# Reading a minibinder's interface with a DUF5069 protein

The target is a bacterial DUF5069 domain-containing protein, or possibly one domain of it: MTTTQAHPEAAANERWDGGVVDNEWKPRPRGWMVGDLEWVARMSDKARAQANGTIGEYIYPCPADKRCLEALELDPQAFKAIAVAAHGDDDLLHAVKSASPAIREGRHEFSTARK

Our starting design, and first lead, is a 93-residue minibinder: SEKELMLEDLDYMLDVLKKARRRAKSEKARRKAELLYRKVKELRREVKKARKSRLDELEDIFEKYYAKLEKIVKEVGITEGELEEMKEKRRRR

A model of the two together, with the target as the first chain:
């Protein structure tokens, strides 16, 4: 009964800064896409949380963040500024694509499923 | 693959924790490194057998352990240069 009052599809379509699960803040999971970009959703949640002092026990940049940033050719502080300024995933996507030399020049290649 | 990248990171963490255990100057620091070592070994086993959906949960645990590793590294005085040398040796393996 209580679950039918919430529309999971609507929640999944909203901008997400991570959320509290089991009384603990967590970033979005690794599979969440920002447009065609892997990892950027999760990484942006952590970068914003670090800026806000709410990152808890998570770390930015972690090893996967560093690999993602290397592929984008963005340093961690530049990405953090973008993540803090963004007003949702669409804004984040546009800002990252504009800032990333790798994307602008067509050499960006990153996947959590392939090395 | 994403699983193989996590396993590589976990193996690196185990190497660093072995060094941290040897470098520790107090029993408290040594016990921290030993405890985290056991937890990282357990996590490695879970990652090795995990299917894709489980890896999301394990990534959360991995990041928390990596943060603890960085604190231990600073506590026992392992330098960034030493860490980079360890990463390079693993690539040449």
């Amino acid at each position: 009964m209580t679950t039918t009052q919430a529309h999971p599809e609507a929640a999944a379509n909203e901008r997400w800064d991570g959320g509290v699960v089991d009384n603990e803040w967590k970033p979005r999971p690794r599979g969440w896409m920002v447009g065609d970009l892997e990892w950027v959703a999760r990484m942006s949640d952590k970068a914003r949380a670090q800026a806000n002092g709410t990152i808890g026990e998570y770390i930015y940049p972690c090893p996967a963040d560093k690999r993602c940033l290397e592929a984008l050719e963005l340093d961690p502080q530049a990405f953090k500024a973008i993540a803090v300024a963004a007003h949702g995933d669409d804004d984040l996507l546009h800002a990252v694509k504009s800032a990333s030399p790798a994307i602008r020049e067509g050499r960006h290649e990153f996947s959590t499923a392939r090395k | 693959s994403e699983k193989e990248l996590m396993l590589e990171d976990l193996d690196y963490m185990l190497d660093v924790l072995k060094k941290a255990r040897r470098r520790a100057k107090s029993e408290k620091a040594r016990r921290k490194a030993e405890l985290l070592y056991r937890k990282v070994k357990e996590l490695r086993r879970e990652v090795k057998k995990a299917r894709k959906s489980r890896l999301d949960e394990l990534e959360d645990i991995f990041e928390k352990y990596y943060a603890k590793l960085e604190k231990i590294v600073k506590e026992v005085g392992i330098t960034e240069g030493e860490l980079e040398e360890m990463k390079e040796k693993r690539r040449r393996r």

The site is rich in positive charge, from target Lys26, Arg30, Arg42, Lys46 and Arg67, while target Trp39, Tyr58, Ile59 and Pro63 offer surfaces for packing. The binder meets them with its first and third helices. Every structure and every effect on binding here is computed by a predictive model, and none is measured.

## E2K and E63N

How would you characterise the impact of E2K with E63N on the bound state? It is predicted to be greatly destabilised.

In the current lead, binder Glu2 forms a salt bridge with target Arg30, and binder Glu63 with target Arg42 and Lys46. The mutant cannot be placed reliably, plausibly because it takes acids away from a basic surface.

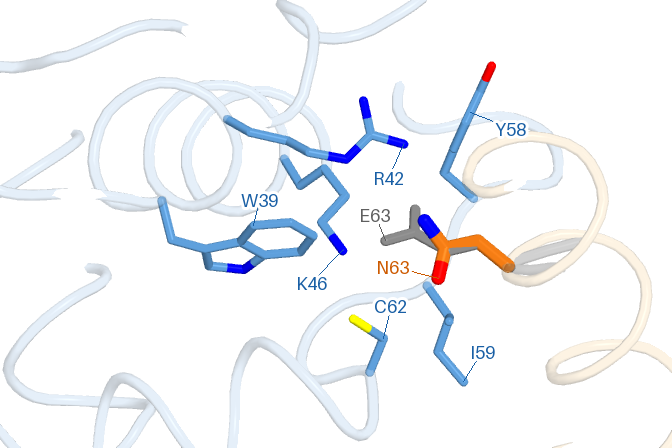
E63N is overlaid on the earlier pose near target Arg42 and Lys46, with the old side chain gray, the new one orange and target residues blue. Dashes in these pictures mark polar contacts in a single prediction; the text goes by what most predictions agree on, which may be fewer bonds.

## D60Y and K64A

Does binding get worse or better with D60Y and K64A? Much worse, most likely.

Binder Asp60 pairs with target Lys26 and Arg42, and binder Lys64 with target Glu24. Neither tyrosine nor alanine can supply those charge pairs, and no convincing pose emerges. Either mutation could be responsible.

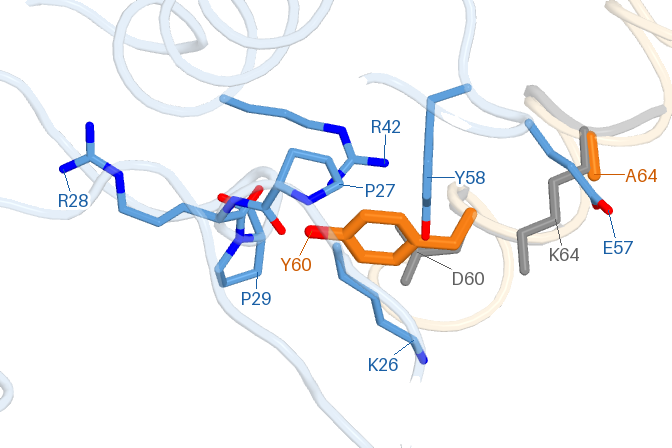
D60Y and K64A are overlaid on the earlier pose near target Lys26, Arg42, Glu57 and Tyr58.

## L35E

Could L35E weaken the interaction? Unlikely; it is predicted to stay similar.

Binder position 35, in the second helix, makes no lasting target contact as either leucine or glutamate. The current lead stands.

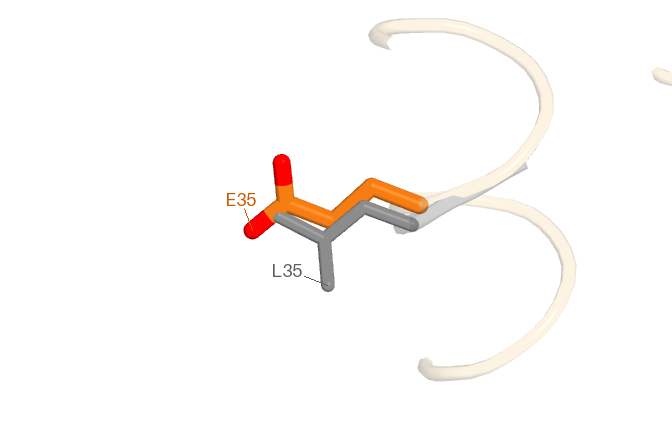
L35E is shown with no target residue near enough to draw.

## E2K and E70L

Would the mutant with E2K and E70L be preferred over the current lead? No; neither design is predicted to bind better.

Binder Lys2 now faces the like charge of target Arg30, but finds a salt bridge with target Glu38, which may compensate. Binder position 70 loses its packing against target Ile59. We keep neither mutation, although tolerance of E2K here points to E63N as the likelier problem in the first mutant.

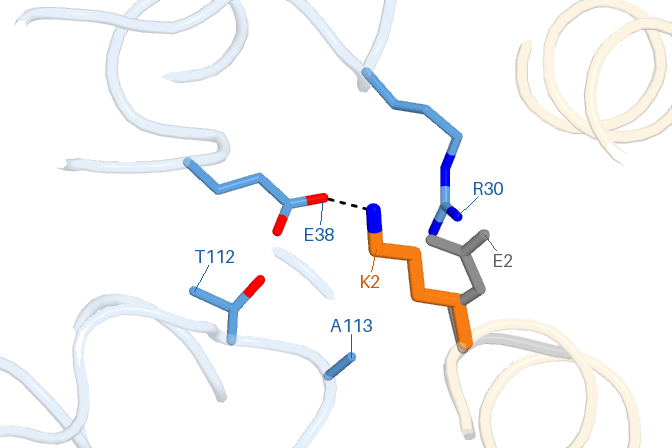
E2K is shown with target Arg30, Glu38 and Thr112.

## S1T and Y66R

What is your call on S1T with Y66R: keep, cut or indifferent? Cut; predicted binding worsens sharply.

Binder Ser1 only grazes target Arg114, whereas binder Tyr66 rests on target Ile59 and Pro63. The mutant has no dependable pose, perhaps because arginine brings charge to that nonpolar patch, though S1T is not tested separately.

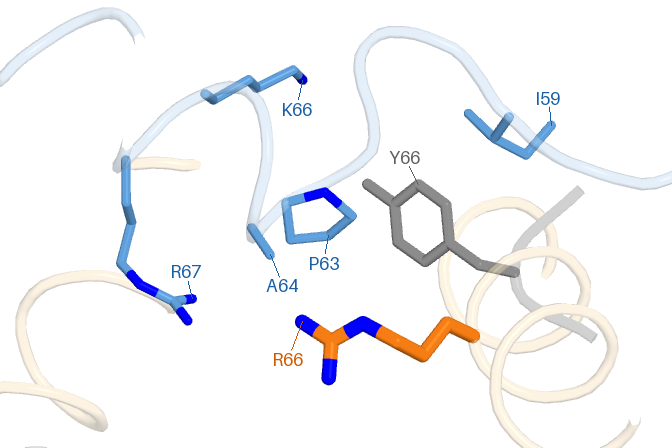
Y66R is shown with target Ile59, Pro63, Lys66 and Arg67.

## K39R

How would K39R change engagement with the target? It leaves modelled engagement about the same.

This second-helix mutation preserves the charge, and neither side chain holds a target contact. We stay with lysine.

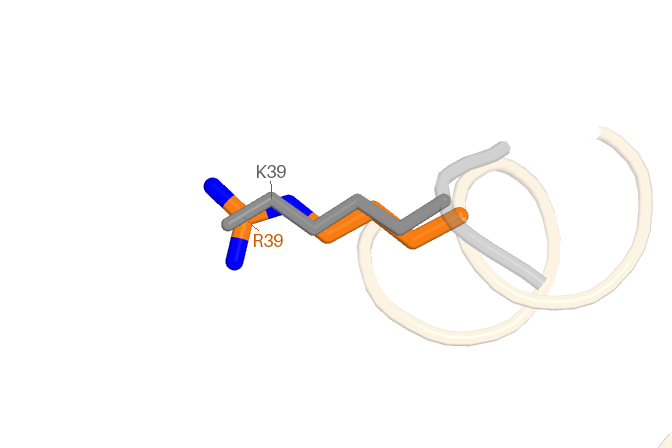
K39R is shown with no target residue in drawing range.

## F62V and Y66M

What do F62V and Y66M do to the bound state? They are expected to destabilise it severely.

Binder Phe62 and Tyr66 both lie against target Pro63, and aromatic rings often pack well on proline. Without them the binder's placement becomes uncertain, suggesting that hydrophobic character alone is not enough here.

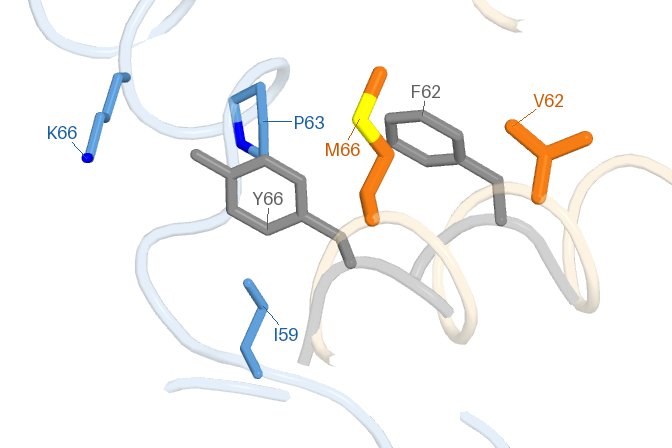
F62V and Y66M are shown with target Ile59, Pro63 and Lys66.

## D9E and L55V

Can you tell me whether binding gets worse or better with D9E and L55V? Worse, the prediction says.

Binder Glu9 keeps the aspartate's salt bridge to target Arg67 but loses its packing on target Pro63. Binder Val55 lacks the leucine's faint contact with target Arg30, and binder Leu5 comes off target Arg67. Looser packing may explain the cost.

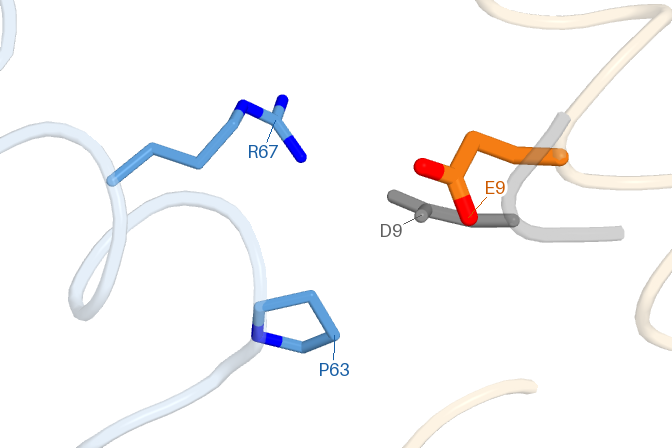
D9E is shown with target Pro63 and Arg67.

## D56Y and E63Y

Could D56Y with E63Y weaken the interaction? Yes, it is predicted to weaken it greatly.

Binder Asp56 pairs with target Arg30, and binder Glu63 with target Arg42 and Lys46. Tyrosines remove those charges and add bulk, either of which could explain why no reliable pose is found.

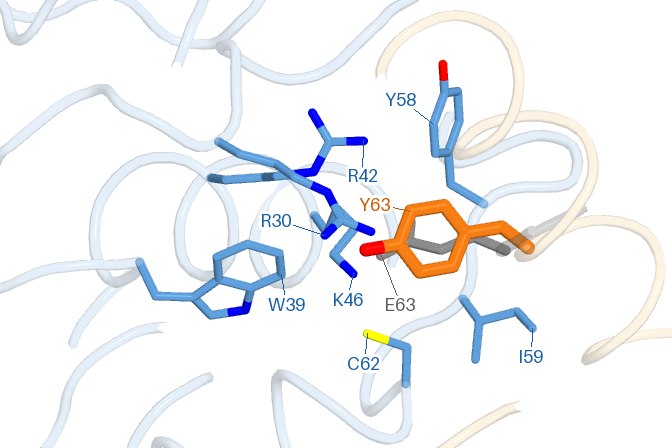
E63Y is shown with target Arg42, Lys46, Tyr58 and Cys62.

## D60M

Would you prefer the D60M mutant to the current lead? No; the lead is predicted to bind far better.

This mutation alone leaves the pose in doubt. Methionine is longer than binder Asp60 and nonpolar, so it probably leaves target Lys26 and Arg42 without a suitable partner.

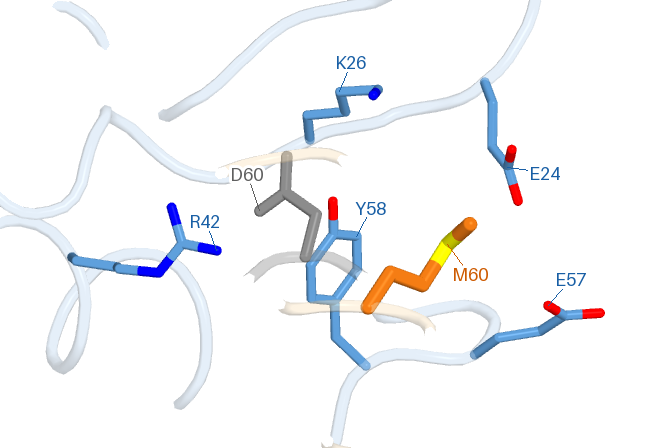
D60M is shown with target Lys26, Arg42 and Tyr58.

## E8F and E70L

Keep, cut or indifferent: where do E8F and E70L fall? Keep; predicted binding improves, and this mutant becomes the current lead.

Binder Phe8 brushes target Arg67, where glutamate made no stable contact. Binder Leu70 only skims target Ile59, against which glutamate packed. Such light contacts do not explain the gain, and we cannot assign it to either mutation.

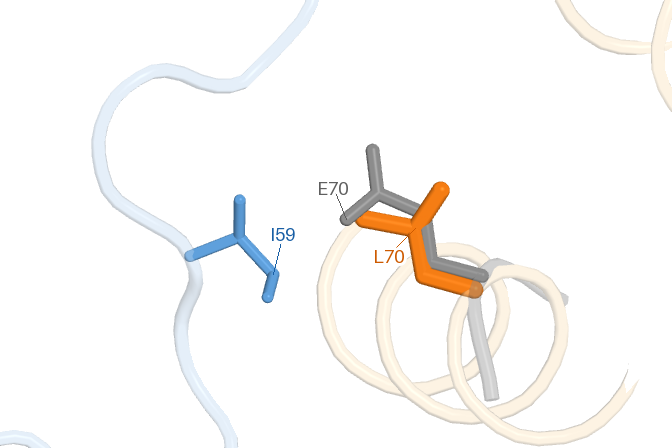
E70L is shown beside target Ile59.

## D60F

How would D60F alter the binder's engagement? It weakens predicted engagement drastically.

Phenylalanine might seem a fair neighbour for target Tyr58, but it cannot replace the salt bridges from binder Asp60 to target Lys26 and Arg42. As with methionine, no trustworthy pose results.

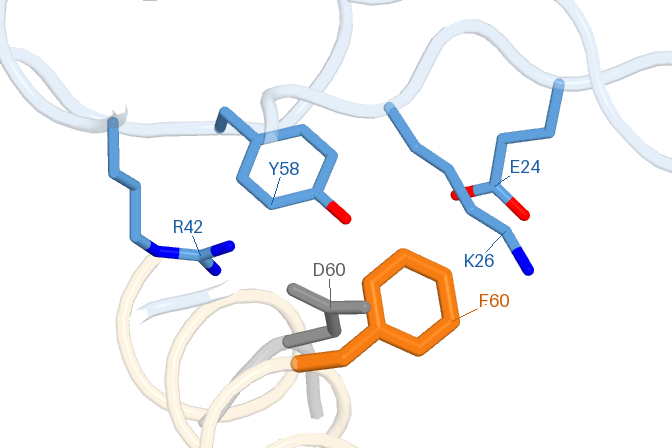
D60F is shown with target Lys26, Arg42 and Tyr58.

## L5D

How would you describe the effect of L5D on the bound state? Its computed stability is essentially unaltered.

Binder Asp5 lies against target Arg67 as leucine did. Binder Ser1 and Glu2 gain packing on target Arg114 and Thr112 respectively, but with no net benefit, we retain leucine.

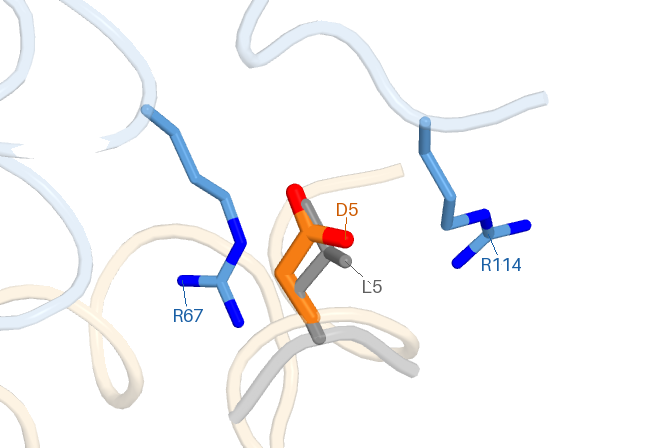
L5D is shown with target Arg67 and Arg114.

## L55M

Is binding worse or better with L55M? Better, by prediction, so the mutation joins the current lead.

Binder Met55 settles against target Arg30, which leucine hardly reached, and binder Lys52 gains a backbone hydrogen bond to it. That arginine loses its packing with binder Asp56 and its salt bridge with binder Glu59. Methionine's flexible reach seems to make the trade worthwhile.

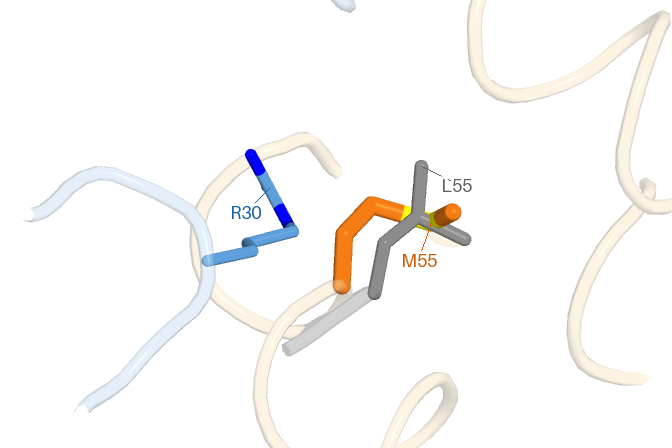
L55M is shown beside target Arg30.

## E4P and K64T

Could E4P with K64T weaken the interaction? Yes, weaker binding is expected.

Binder Thr64 still touches target Glu57 but loses the lysine's salt bridge to target Glu24 and packing on target Tyr58. Target Arg30 regains its bridge to binder Glu59 while losing its bonds to binder Lys52 and Asp56. Binder position 4 stays off the target, though proline could disturb the first helix.

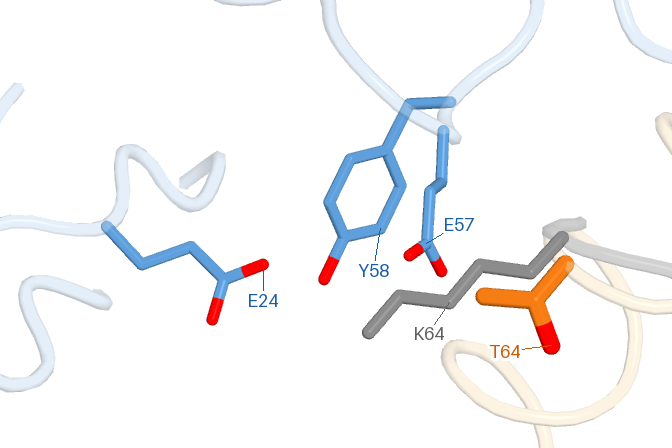
K64T is shown with target Glu24, Glu57 and Tyr58.

## D60T

Would the D60T mutant be favored over the current lead? No; the lead binds far better in the model.

Binder Thr60 still packs against target Tyr58, but the bridges to target Lys26 and Arg42 disappear, and target Arg30 loses contacts with binder Glu2, Lys52 and Met55. Being small and polar is apparently not sufficient here.

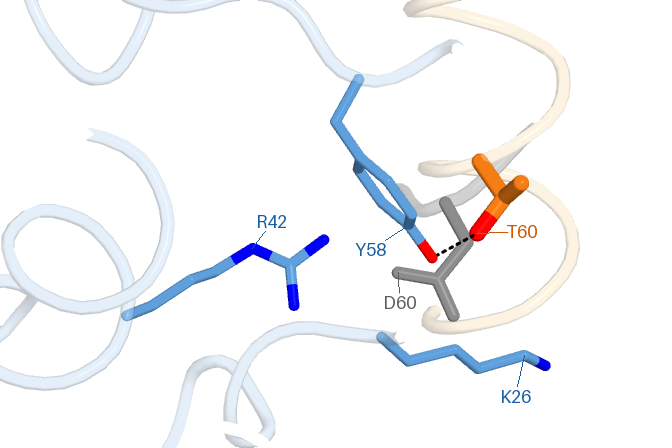
D60T is shown with target Lys26, Arg42 and Tyr58.

## K18A

What is your verdict on K18A: keep, cut or indifferent? Indifferent; predicted binding is flat.

Binder position 18 has no persistent target contact before or after. Binder Asp56 regains packing on target Arg30, but the current lead is unchanged.

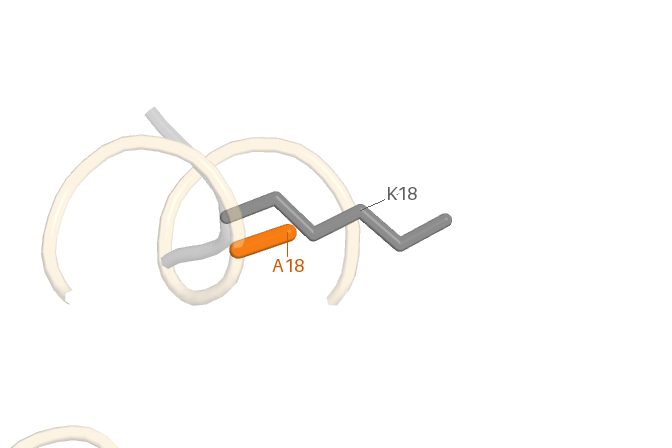
K18A is shown with no target residue close enough to appear.

## E59Q and D60N

How would E59Q with D60N change engagement? It greatly strengthens predicted engagement, and both mutations are carried forward.

Binder Asn60 exchanges the aspartate's salt bridges for a hydrogen bond to target Arg42, still resting on target Tyr58. Binder Gln59 keeps the glutamate's contact with target Trp39 and adds packing on target Arg30. Binder Asp56 now packs against that arginine and hydrogen-bonds to its backbone, while the bond from binder Lys52 is lost.

Of the replacements tried at binder position 60, only asparagine preserves aspartate's shape, so geometry and polar contact may matter more than charge. Neither mutation is tested alone, however, so the credit belongs to the pair.

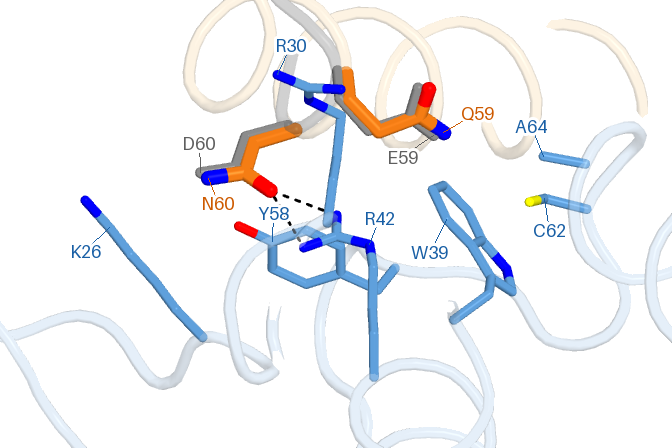
E59Q and D60N are shown with target Lys26, Arg30, Trp39, Arg42 and Tyr58.

## E8F, L55M, E59Q, D60N and E70L together

The best design overall, predicted to bind far better than the start, is: SEKELMLFDLDYMLDVLKKARRRAKSEKARRKAELLYRKVKELRREVKKARKSRMDELQNIFEKYYAKLLKIVKEVGITEGELEEMKEKRRRR

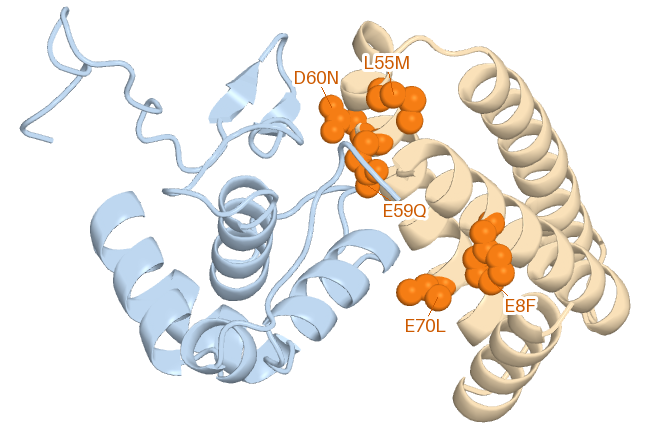
The final complex shows the target in pale blue and the binder in pale orange, with mutated side chains as orange spheres.

So what does this target want? The predictions favor an interface carried by the binder's third helix, with acids at 56 and 63 facing target Arg30, Arg42 and Lys46, and lysine at 64 facing target Glu24. They favor aromatic rings at binder 62 and 66 over target Pro63, methionine at binder 55, and glutamine at binder 59 together with an asparagine at 60 that reaches target Arg42. Binder Asp9 adds support at target Arg67, and binder Phe8 and Leu70 help as a pair.

The predictions argue against bulky side chains or threonine at binder position 60. From paired mutations, and so less certainly, they also caution against removing the binder's acid at 63, its lysine at 64 or its aromatic rings. The mutations tried at binder 18, 35 and 39, away from the interface, offer no predicted gain.